# Fitting a minibinder to a DUF3168 protein

## How the starting design sits

We begin with an 84-residue minibinder that lies against a DUF3168 domain-containing protein from an Anaerolineae bacterium, making contact through two helices and a loop.

The target sequence, possibly one domain of the protein: MTTKAVADWLIATVESDLSVADCKKGWPAFDRPDIAAGAYIDWNTTNPMYGERVSASIDRWETQFNLLVVTANEVALWAMLDLMETMAETRTAATISSKGTRIRFAPIERADNPFANNALRYAAQTTIQFVR

The starting binder: SAAERAMRIFRKLRRALRQSRDNEEAREAVQELLRFFLKFLQGNAPGESPGRVKFDEDKLDKFFDELERLRRRFGLDDDDDDDQ

Backbone model:
């Protein structure tokens, strides 16, 4: 299972679990005032994990994606937070493959607006870790 | 308020979705309504003051009526809640 395969699975899962039509790859440009409401994922890392012994080859891979959810207002933000919590509960409990792929969610955090343009006034983010 | 009412409709939609888990036709119908409702929520600009999101109450009525139609059609009533 490759990093791209994980990304494709994650996009489909976000679209289903968060009821969004178009989950985008890559972070929006935060210096623009017109960031569209929606879900965004961005690849963060893909780390090799070696076996227990010195001679072991790569045993597993850890892949991390950042998830950002932007909404137009506070009511939509609270609704999306509820869906993100359900997604985390549902997907953490599931083993994706017979190889023991596991999913872990970092805390869901309010995304700060580092710019004075209100581009992330209503946004939440988390990091999703896959061990495959 | 309209915001509280919108969140109540959202939570009812989520409950209906859980209740429909064993009926694929019901689940698809409820999930489609949820998608439309979330789009409706996103189409409302924030108010000038915190907590003052304005929603078209006639549209909120329509979403509630459609949800209740789906509940009756698929037998998704909840004895503990505001449905009855």
């Amino acid at each position: 299972m490759t990093t791209k395969a994980v990304a494709d699975w994650l996009i489909a899962t976000v679209e289903s679990d968060l009821s969004v039509a178009d989950c985008k790859k890559g972070w929006p440009a935060f210096d623009r005032p017109d960031i569209a409401a929606g879900a965004y994922i961005d690849w963060n890392t893909t780390n090799p994990m070696y076996g227990e012994r010195v001679s072991a080859s790569i045993d597993r891979w850890e892949t991390q994606f950042n998830l950002l959810v932007v909404t137009a207002n506070e009511v939509a933000l609270w609704a999306m937070l509820d869906l993100m919590e359900t997604m985390a509960e549902t997907r953490t409990a599931a083993t994706i493959s017979s190889k023991g792929t596991r999913i872990r969610f970092a805390p869901i955090e309010r995304a700060d607006n580092p710019f004075a343009n209100n581009a992330l006034r209503y946004a939440a983010q988390t990091t999703i870790q896959f061990v495959r | 308020s309209a915001a509280e009412r919108a969140m109540r409709i959202f939570r009812k939609l989520r409950r209906a979705l859980r209740q429909s888990r064993d009926n694929e036709e019901a689940r698809e119908a409820v999930q489609e309504l949820l998608r439309f409702f979330l789009k409706f929520l996103q189409g409302n600009a924030p108010g000038e003051s915190p907590g003052r999101v304005k929603f078209d109450e006639d549209k909120l009525d329509k979403f509630f009526d459609e949800l209740e139609r789906l509940r009756r059609r698929f037998g998704l009533d909840d004895d503990d809640d505001d449905d009855q």

Every structure and binding effect here comes from computer prediction, and none from the bench.

On the binder's first helix, M7, F10 and R14 follow the target helix running from V75 to T86. The second helix stretches from the target's S16 and S19 to its T71, A72 and N73. The loop that follows settles around the target's N73, E74, V75 and Y122.

Each trial makes a few swaps in the incumbent, the leading design at that moment, and is judged against it. Swaps always name binder residues.

## The loop and the edges of the site

Trial 1 combines N44->V, D56->S and D65->A. In the loop, N44 hydrogen-bonds through its backbone to the target's N73, while both aspartates stay clear of the target. The variant is predicted to bind about as well as the start, which we keep. V44 only grazes the target's A72 and N73, suggesting that the asparagine contributes little.

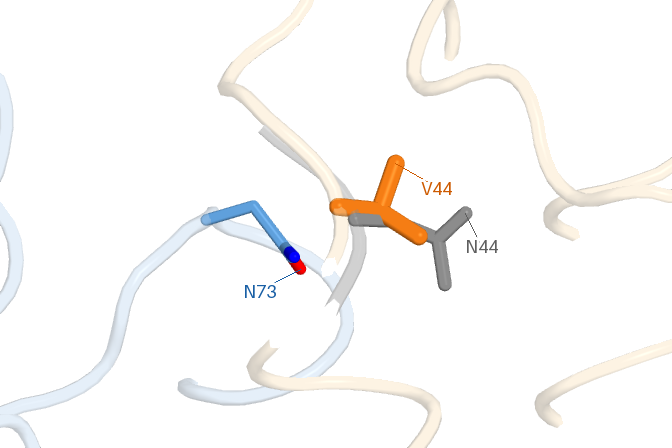
N44->V beside the target's N73, with the old side chain gray, the new one orange and target residues blue. The close-ups each come from a single predicted structure, whose polar contacts are dashed; the text follows the consensus of the predictions, so the two can differ.

Trial 2 takes N44->V again, now with R18->A and D77->E, at positions that have no lasting hold on the target. Predicted binding is essentially unchanged, and nothing carries forward. This time V44 keeps the bond to the target's N73, a reminder that backbone bonds need not depend on one particular side chain.

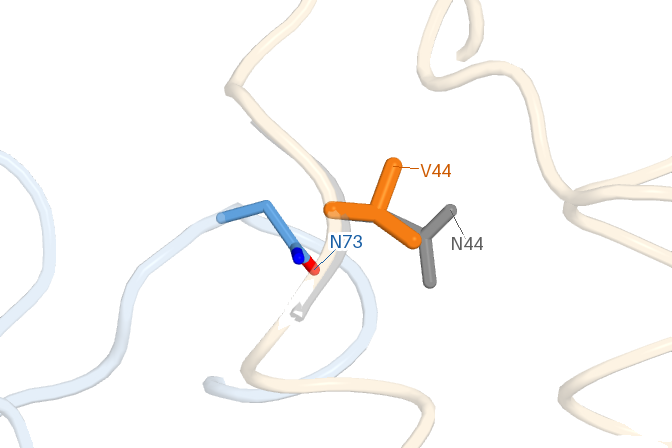
N44->V and the target's N73.

In trial 3, N44->V joins L17->R on the first helix and E28->A on the second. Neither L17 nor E28 engages the target. This design is predicted to bind better, and it becomes the incumbent with all three swaps. R17 hydrogen-bonds to the backbone of the target's S16 and D17. The binder's L34 and L38 now meet the target's S19 and M80 respectively, although R14 loses its bond to target T86 and L41 leaves target V75. Arginine is the likeliest contributor, since its long side chain can donate hydrogen bonds where leucine cannot, but it is not tested alone.

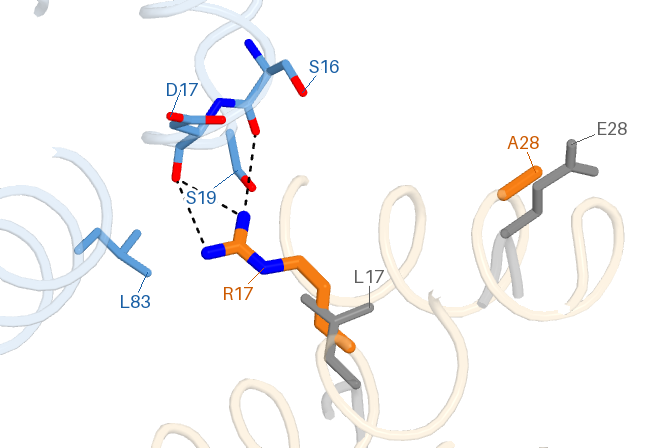
L17->R and E28->A, with the target's S16, D17, S19 and L83.

## The two helices

Trial 4 pairs R17->N with L41->E. R17 holds those backbone bonds; L41, on the second helix, rests on the target's A76 and bonds through its backbone to target N73. The pair is predicted to impair binding severely, and no reliable placement emerges. Asparagine may be too short, and glutamate would bring charge to a nonpolar spot.

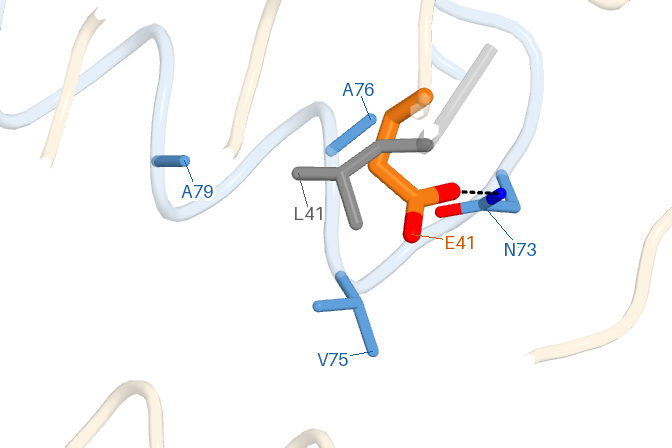
L41->E among the target's N73, V75, A76 and A79.

Trial 5 tries M7->L, R17->L and L34->M. M7 lies against the target's V75 and W78, R17 bonds to its backbone, and L34 touches its S19. The result is predicted to bind worse. L7 keeps only target V75, L17 disengages, and M34 just brushes target S19. All three are hydrophobic, yet each makes less contact, so reach and hydrogen bonding probably matter here.

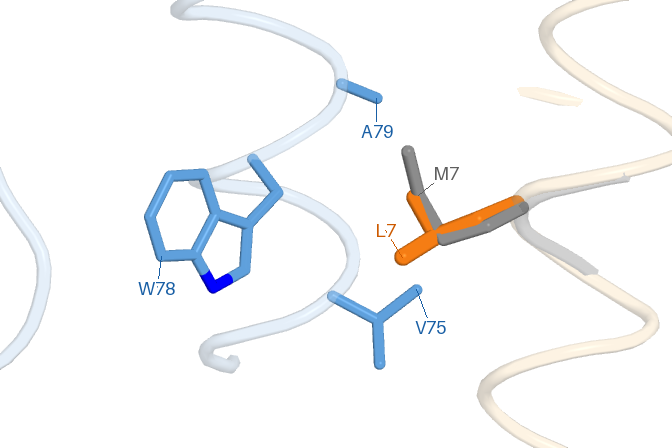
M7->L next to the target's V75, W78 and A79.

For trial 6 we have A3->L and R17->Y. A3 skims the target's V75, and R17 links to its S16 and D17. Binding is predicted to be far worse, with no dependable model of the complex. A rigid tyrosine may be unable to reproduce arginine's bonds, or the larger leucine may crowd the interface.

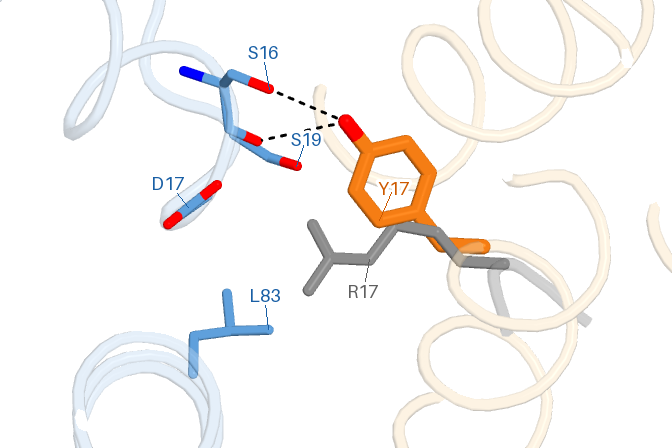
R17->Y with the target's S16, D17, S19 and L83.

Trial 7 makes R14->K, V53->D and F55->M. R14 forms a salt bridge with the target's D82. In the loop, V53 covers the target's N73, E74 and V75, and F55 also meets V75. The variant is predicted to bind much like the incumbent, which stays. K14 keeps the salt bridge, lies along target L83 and T86, and hydrogen-bonds to T86. Meanwhile D53 and M55 scarcely reach target V75, and P46 leaves target Y122. A gain on the helix may be cancelling a loss in the loop.

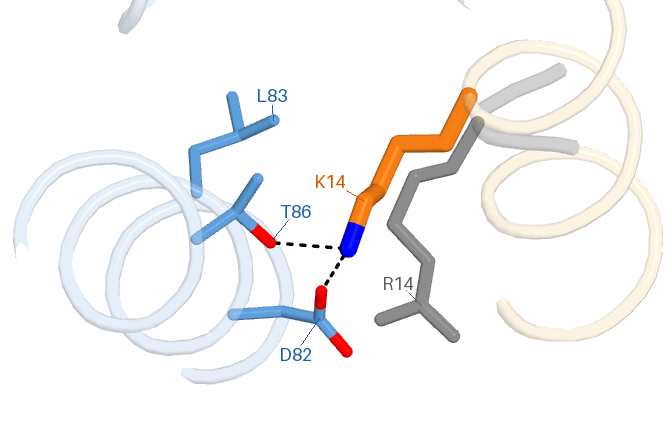
R14->K facing the target's D82, L83 and T86.

Trial 8 brings R35->F, Q42->I and P46->A. R35 lightly touches the target's S19 and A21, Q42 sits against its T71 and bonds to its A72 backbone, and P46 leans on its Y122. These swaps are predicted to impair binding greatly. With no trustworthy arrangement to inspect, we can only guess that losing the polar glutamine or the loop-stiffening proline matters.

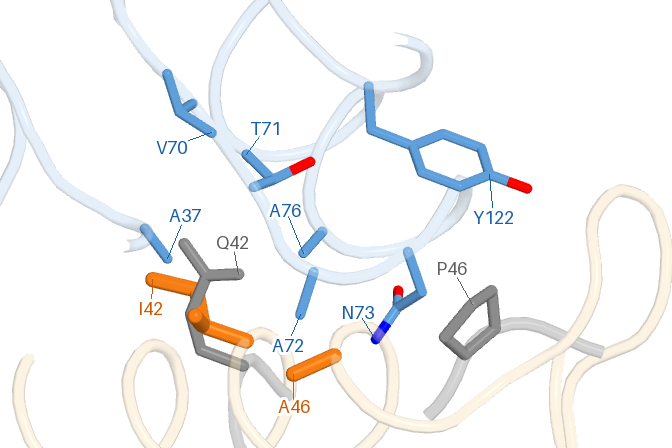
Q42->I and P46->A, overlaid on the incumbent's pose, near the target's T71, A72, N73 and Y122.

In trial 9 the swaps are L34->F and P50->N. L34 contacts the target's S19, and P50 grazes its E74. This variant is predicted to bind far worse. F34 adds contact with target L83, but R17 loses its bond to target D17, Q31 loses its bonds to target S16 and S19, and N50 is disengaged. Perhaps the bulky ring displaces its hydrogen-bonding neighbors, though the loop swap could share the blame.

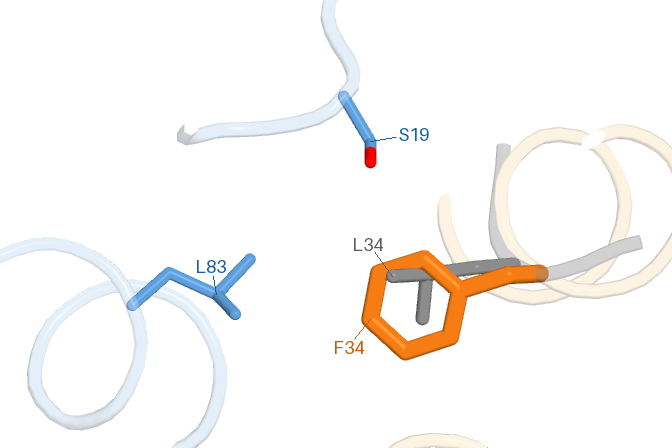
L34->F with the target's S19 and L83.

## Hydrogen bonds, charge and close packing

Trial 10 combines R14->A, R17->L and G51->E. R14 supplies the salt bridge to the target's D82, R17 bonds to its S16 and D17, and G51 makes a backbone bond to its E74. Predicted binding is much worse. None of the replacements holds the target, and in the loop P46 slips off target Y122 and V53 off target V75. Removing polar anchors from both helix and loop is the probable cause.

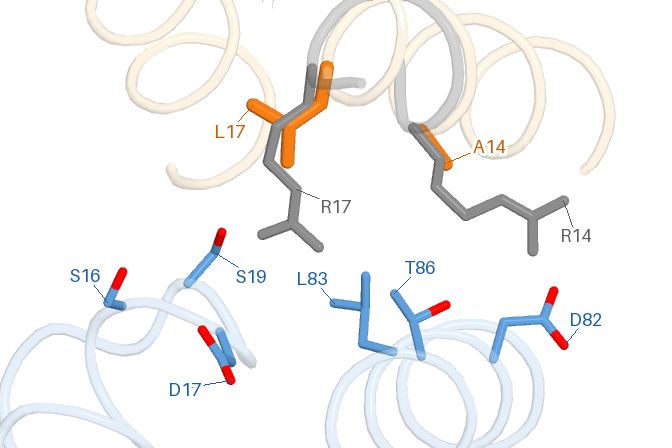
R17->L and R14->A, with the target's S16, D17, D82 and T86.

Trial 11 pairs Q42->I with P50->N, changing the glutamine beside the target's T71 and A72 and the proline near its E74. The pair is predicted to impair binding sharply. Yet I42 contacts the target's A37, T71, A76 and M80, and has a backbone bond to A72. N50 just reaches target R121, while M7 loses target W78 and R17 loses target S16. A snug local fit may be shifting the rest of the binder.

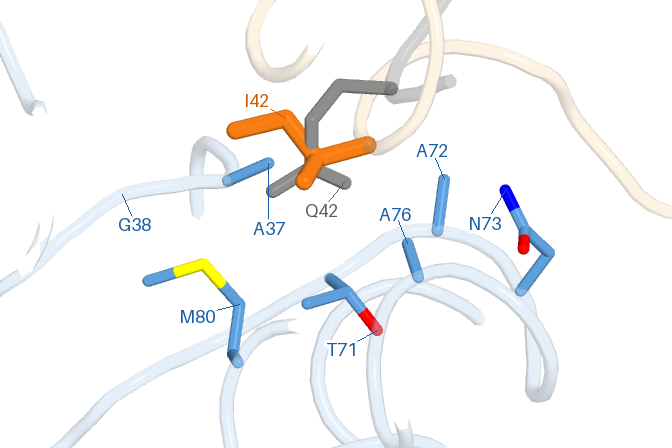
Q42->I among the target's A37, T71, A72, A76 and M80.

Trial 12 tests L41->T and G51->K. L41 covers the target's A76 and bonds to its N73, and G51 bonds to its E74. The design is predicted to bind far worse and has no convincing docked position. Threonine offers less nonpolar surface than leucine, and the loop may need glycine's flexibility.

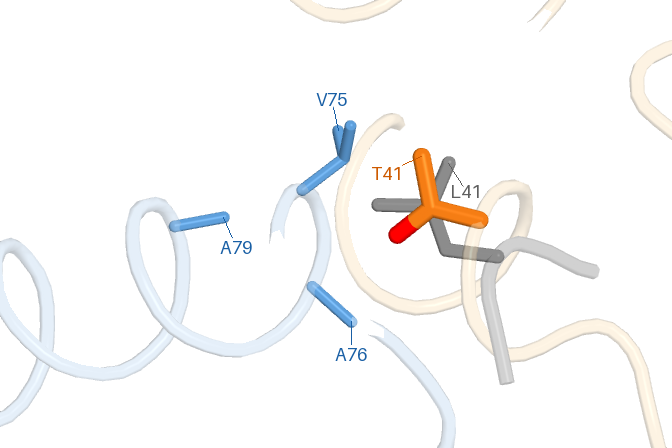
L41->T beside the target's V75, A76 and A79.

Trial 13 makes R14->K, P50->H and V53->I. R14 pairs with the target's D82, P50 skims its E74, and V53 spans its N73 through V75. Together they are predicted to improve binding, and all three enter the incumbent. K14 again adds target L83 and T86 to the salt bridge. I53 stays on target N73 and V75, H50 makes no stable contact, and M7 gains target A79. Compared with trial 7, lysine's benefit may show because the loop stays hydrophobic at 53 and 55, but no swap is isolated.

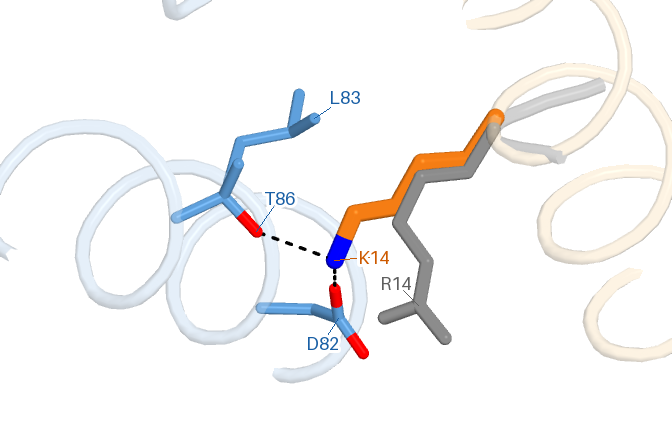
R14->K against the target's D82, L83 and T86.

Trial 14 introduces M7->E and L38->Y. M7 lies across the target's V75, W78 and A79, and L38 meets its M80. The swaps are predicted to impair binding heavily, leaving the binder's placement uncertain. Glutamate would put charge on a hydrophobic patch, and tyrosine may be too large for leucine's space.

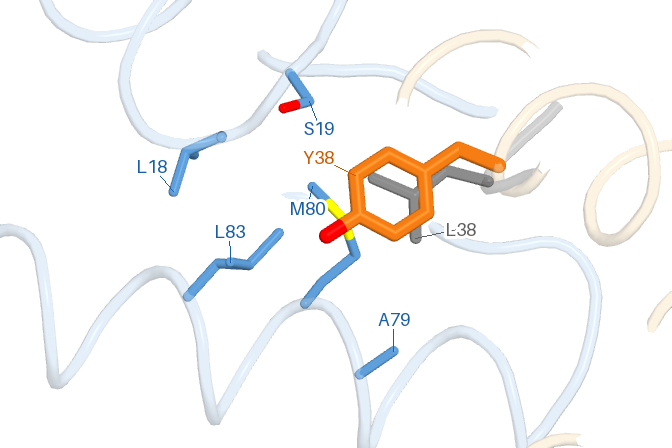
L38->Y, overlaid on the incumbent's pose, with the target's L18, A79, M80 and L83.

## Along the second helix

Trial 15 consists of R35->Y and S49->N. R35 touches the target's S19, while S49 has no regular partner. Predicted binding hardly moves, so the incumbent stands. Y35 rests on target A21 and makes a backbone bond to target S19, but Q31 gives up its own bond to that serine. It looks like an even trade, and shows that a ring can fit at 35.

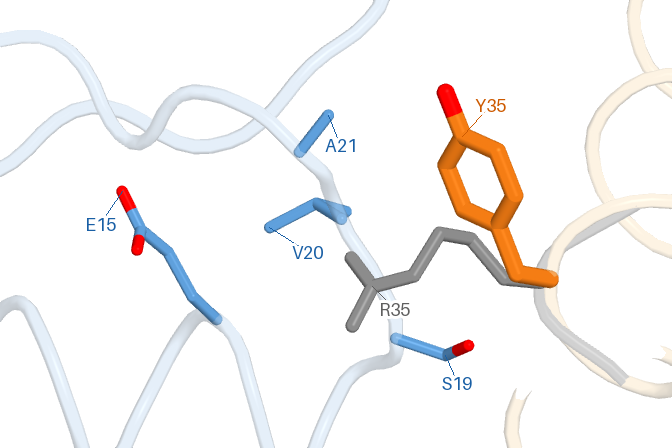
R35->Y near the target's E15, S19, V20 and A21.

Trial 16 takes L41->A, S49->G and I53->R. L41 sits at the target's N73 and A76, S49 is free, and I53 covers the target's N73 and V75. The variant is predicted to bind far worse, with no credible pose. Alanine probably leaves a gap, and arginine may fit poorly over the target's valine. Every replacement of L41 has accompanied a large predicted loss, though always alongside other swaps.

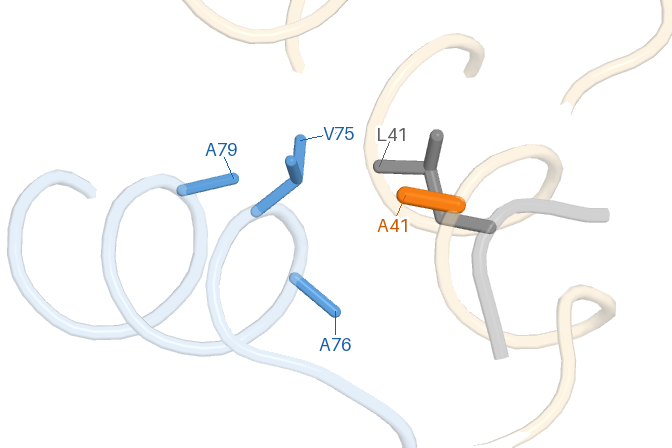
L41->A with the target's V75, A76 and A79.

In trial 17 we make Q42->N and K62->E. Q42 touches the target's T71 and bonds to its A72 backbone; K62, on the third helix, is out of contact. This design is predicted to bind better and takes over with both swaps. N42 preserves those contacts and adds target A37. A shorter polar side chain may seat more neatly here than glutamine or isoleucine. E62 makes no contact, but an indirect contribution remains possible.

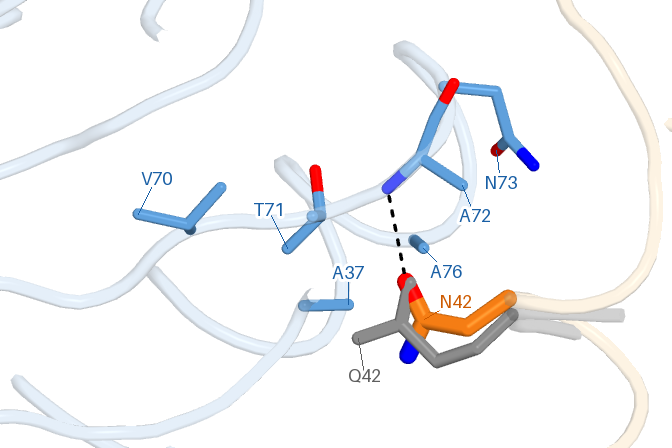
Q42->N among the target's A37, T71, A72 and N73.

Trial 18 combines R17->V, L34->F and R35->Q. R17 now bonds to the target's S19 as well as its S16 and D17 backbone. L34 touches target S19, and R35 touches target S19 and A21. The set is predicted to impair binding badly. V17 disengages, F34 again reaches target L83, Q35 keeps only target S19, and N42 loses target A37. The extra aromatic contact apparently cannot make up for the missing hydrogen bonds.

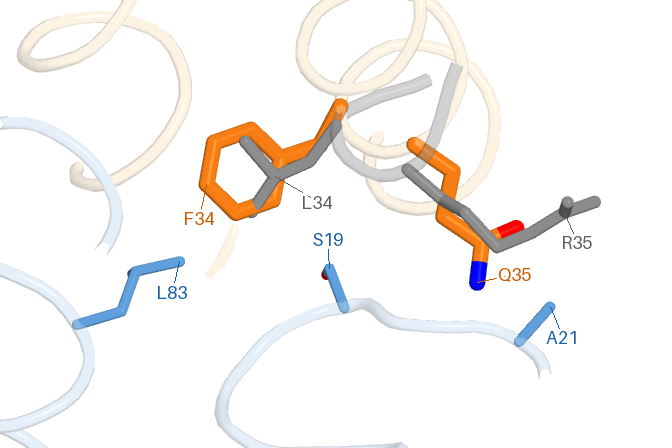
R35->Q and L34->F, with the target's S19, A21 and L83.

## What the surface asks for

The best design overall comes from trial 17. It carries R14->K, L17->R, E28->A, Q42->N, N44->V, P50->H, V53->I and K62->E. It is predicted to bind far better than the start, and its interface is modelled with confidence.

Its sequence: SAAERAMRIFRKLKRARRQSRDNEEARAAVQELLRFFLKFLNGVAPGESHGRIKFDEDKLDEFFDELERLRRRFGLDDDDDDDQ

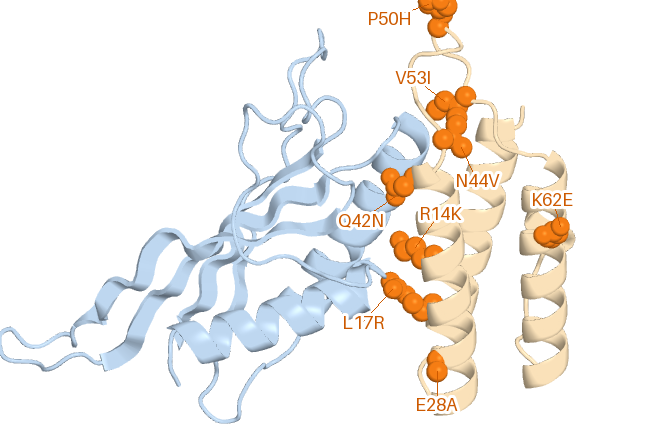
The final complex, with the target pale blue, the binder pale orange and side chains that differ from the start as orange spheres.

The predictions favor a hydrophobic center held by polar anchors. In the center, the binder's M7 covers target V75 and W78, F10 covers target A79, D82 and L83, L38 meets target M80, and L41 meets target A76. The loop adds P46 against target Y122, and I53 and F55 against target V75.

Around that center, they favor a positive residue at binder position 14, preferably lysine, for target D82 and T86. They favor arginine at 17 and glutamine at 31 for target S16 and S19, with the arginine also reaching the target's D17 backbone. A compact asparagine at 42 suits the target's A72 backbone, while binder positions 41 and 44 bond to target N73 through their own backbones. Positions 35 and 44 allow some choice of side chain.

The predictions argue against replacing R17 or G51, shrinking L41, putting negative charge at 7 or 41, and placing rings at 34 or 38 or isoleucine at 42. Because swaps always come in groups, each warning is an inference. Above all, they favor judging the whole interface, since extra packing at one residue repeatedly comes with lost contacts elsewhere.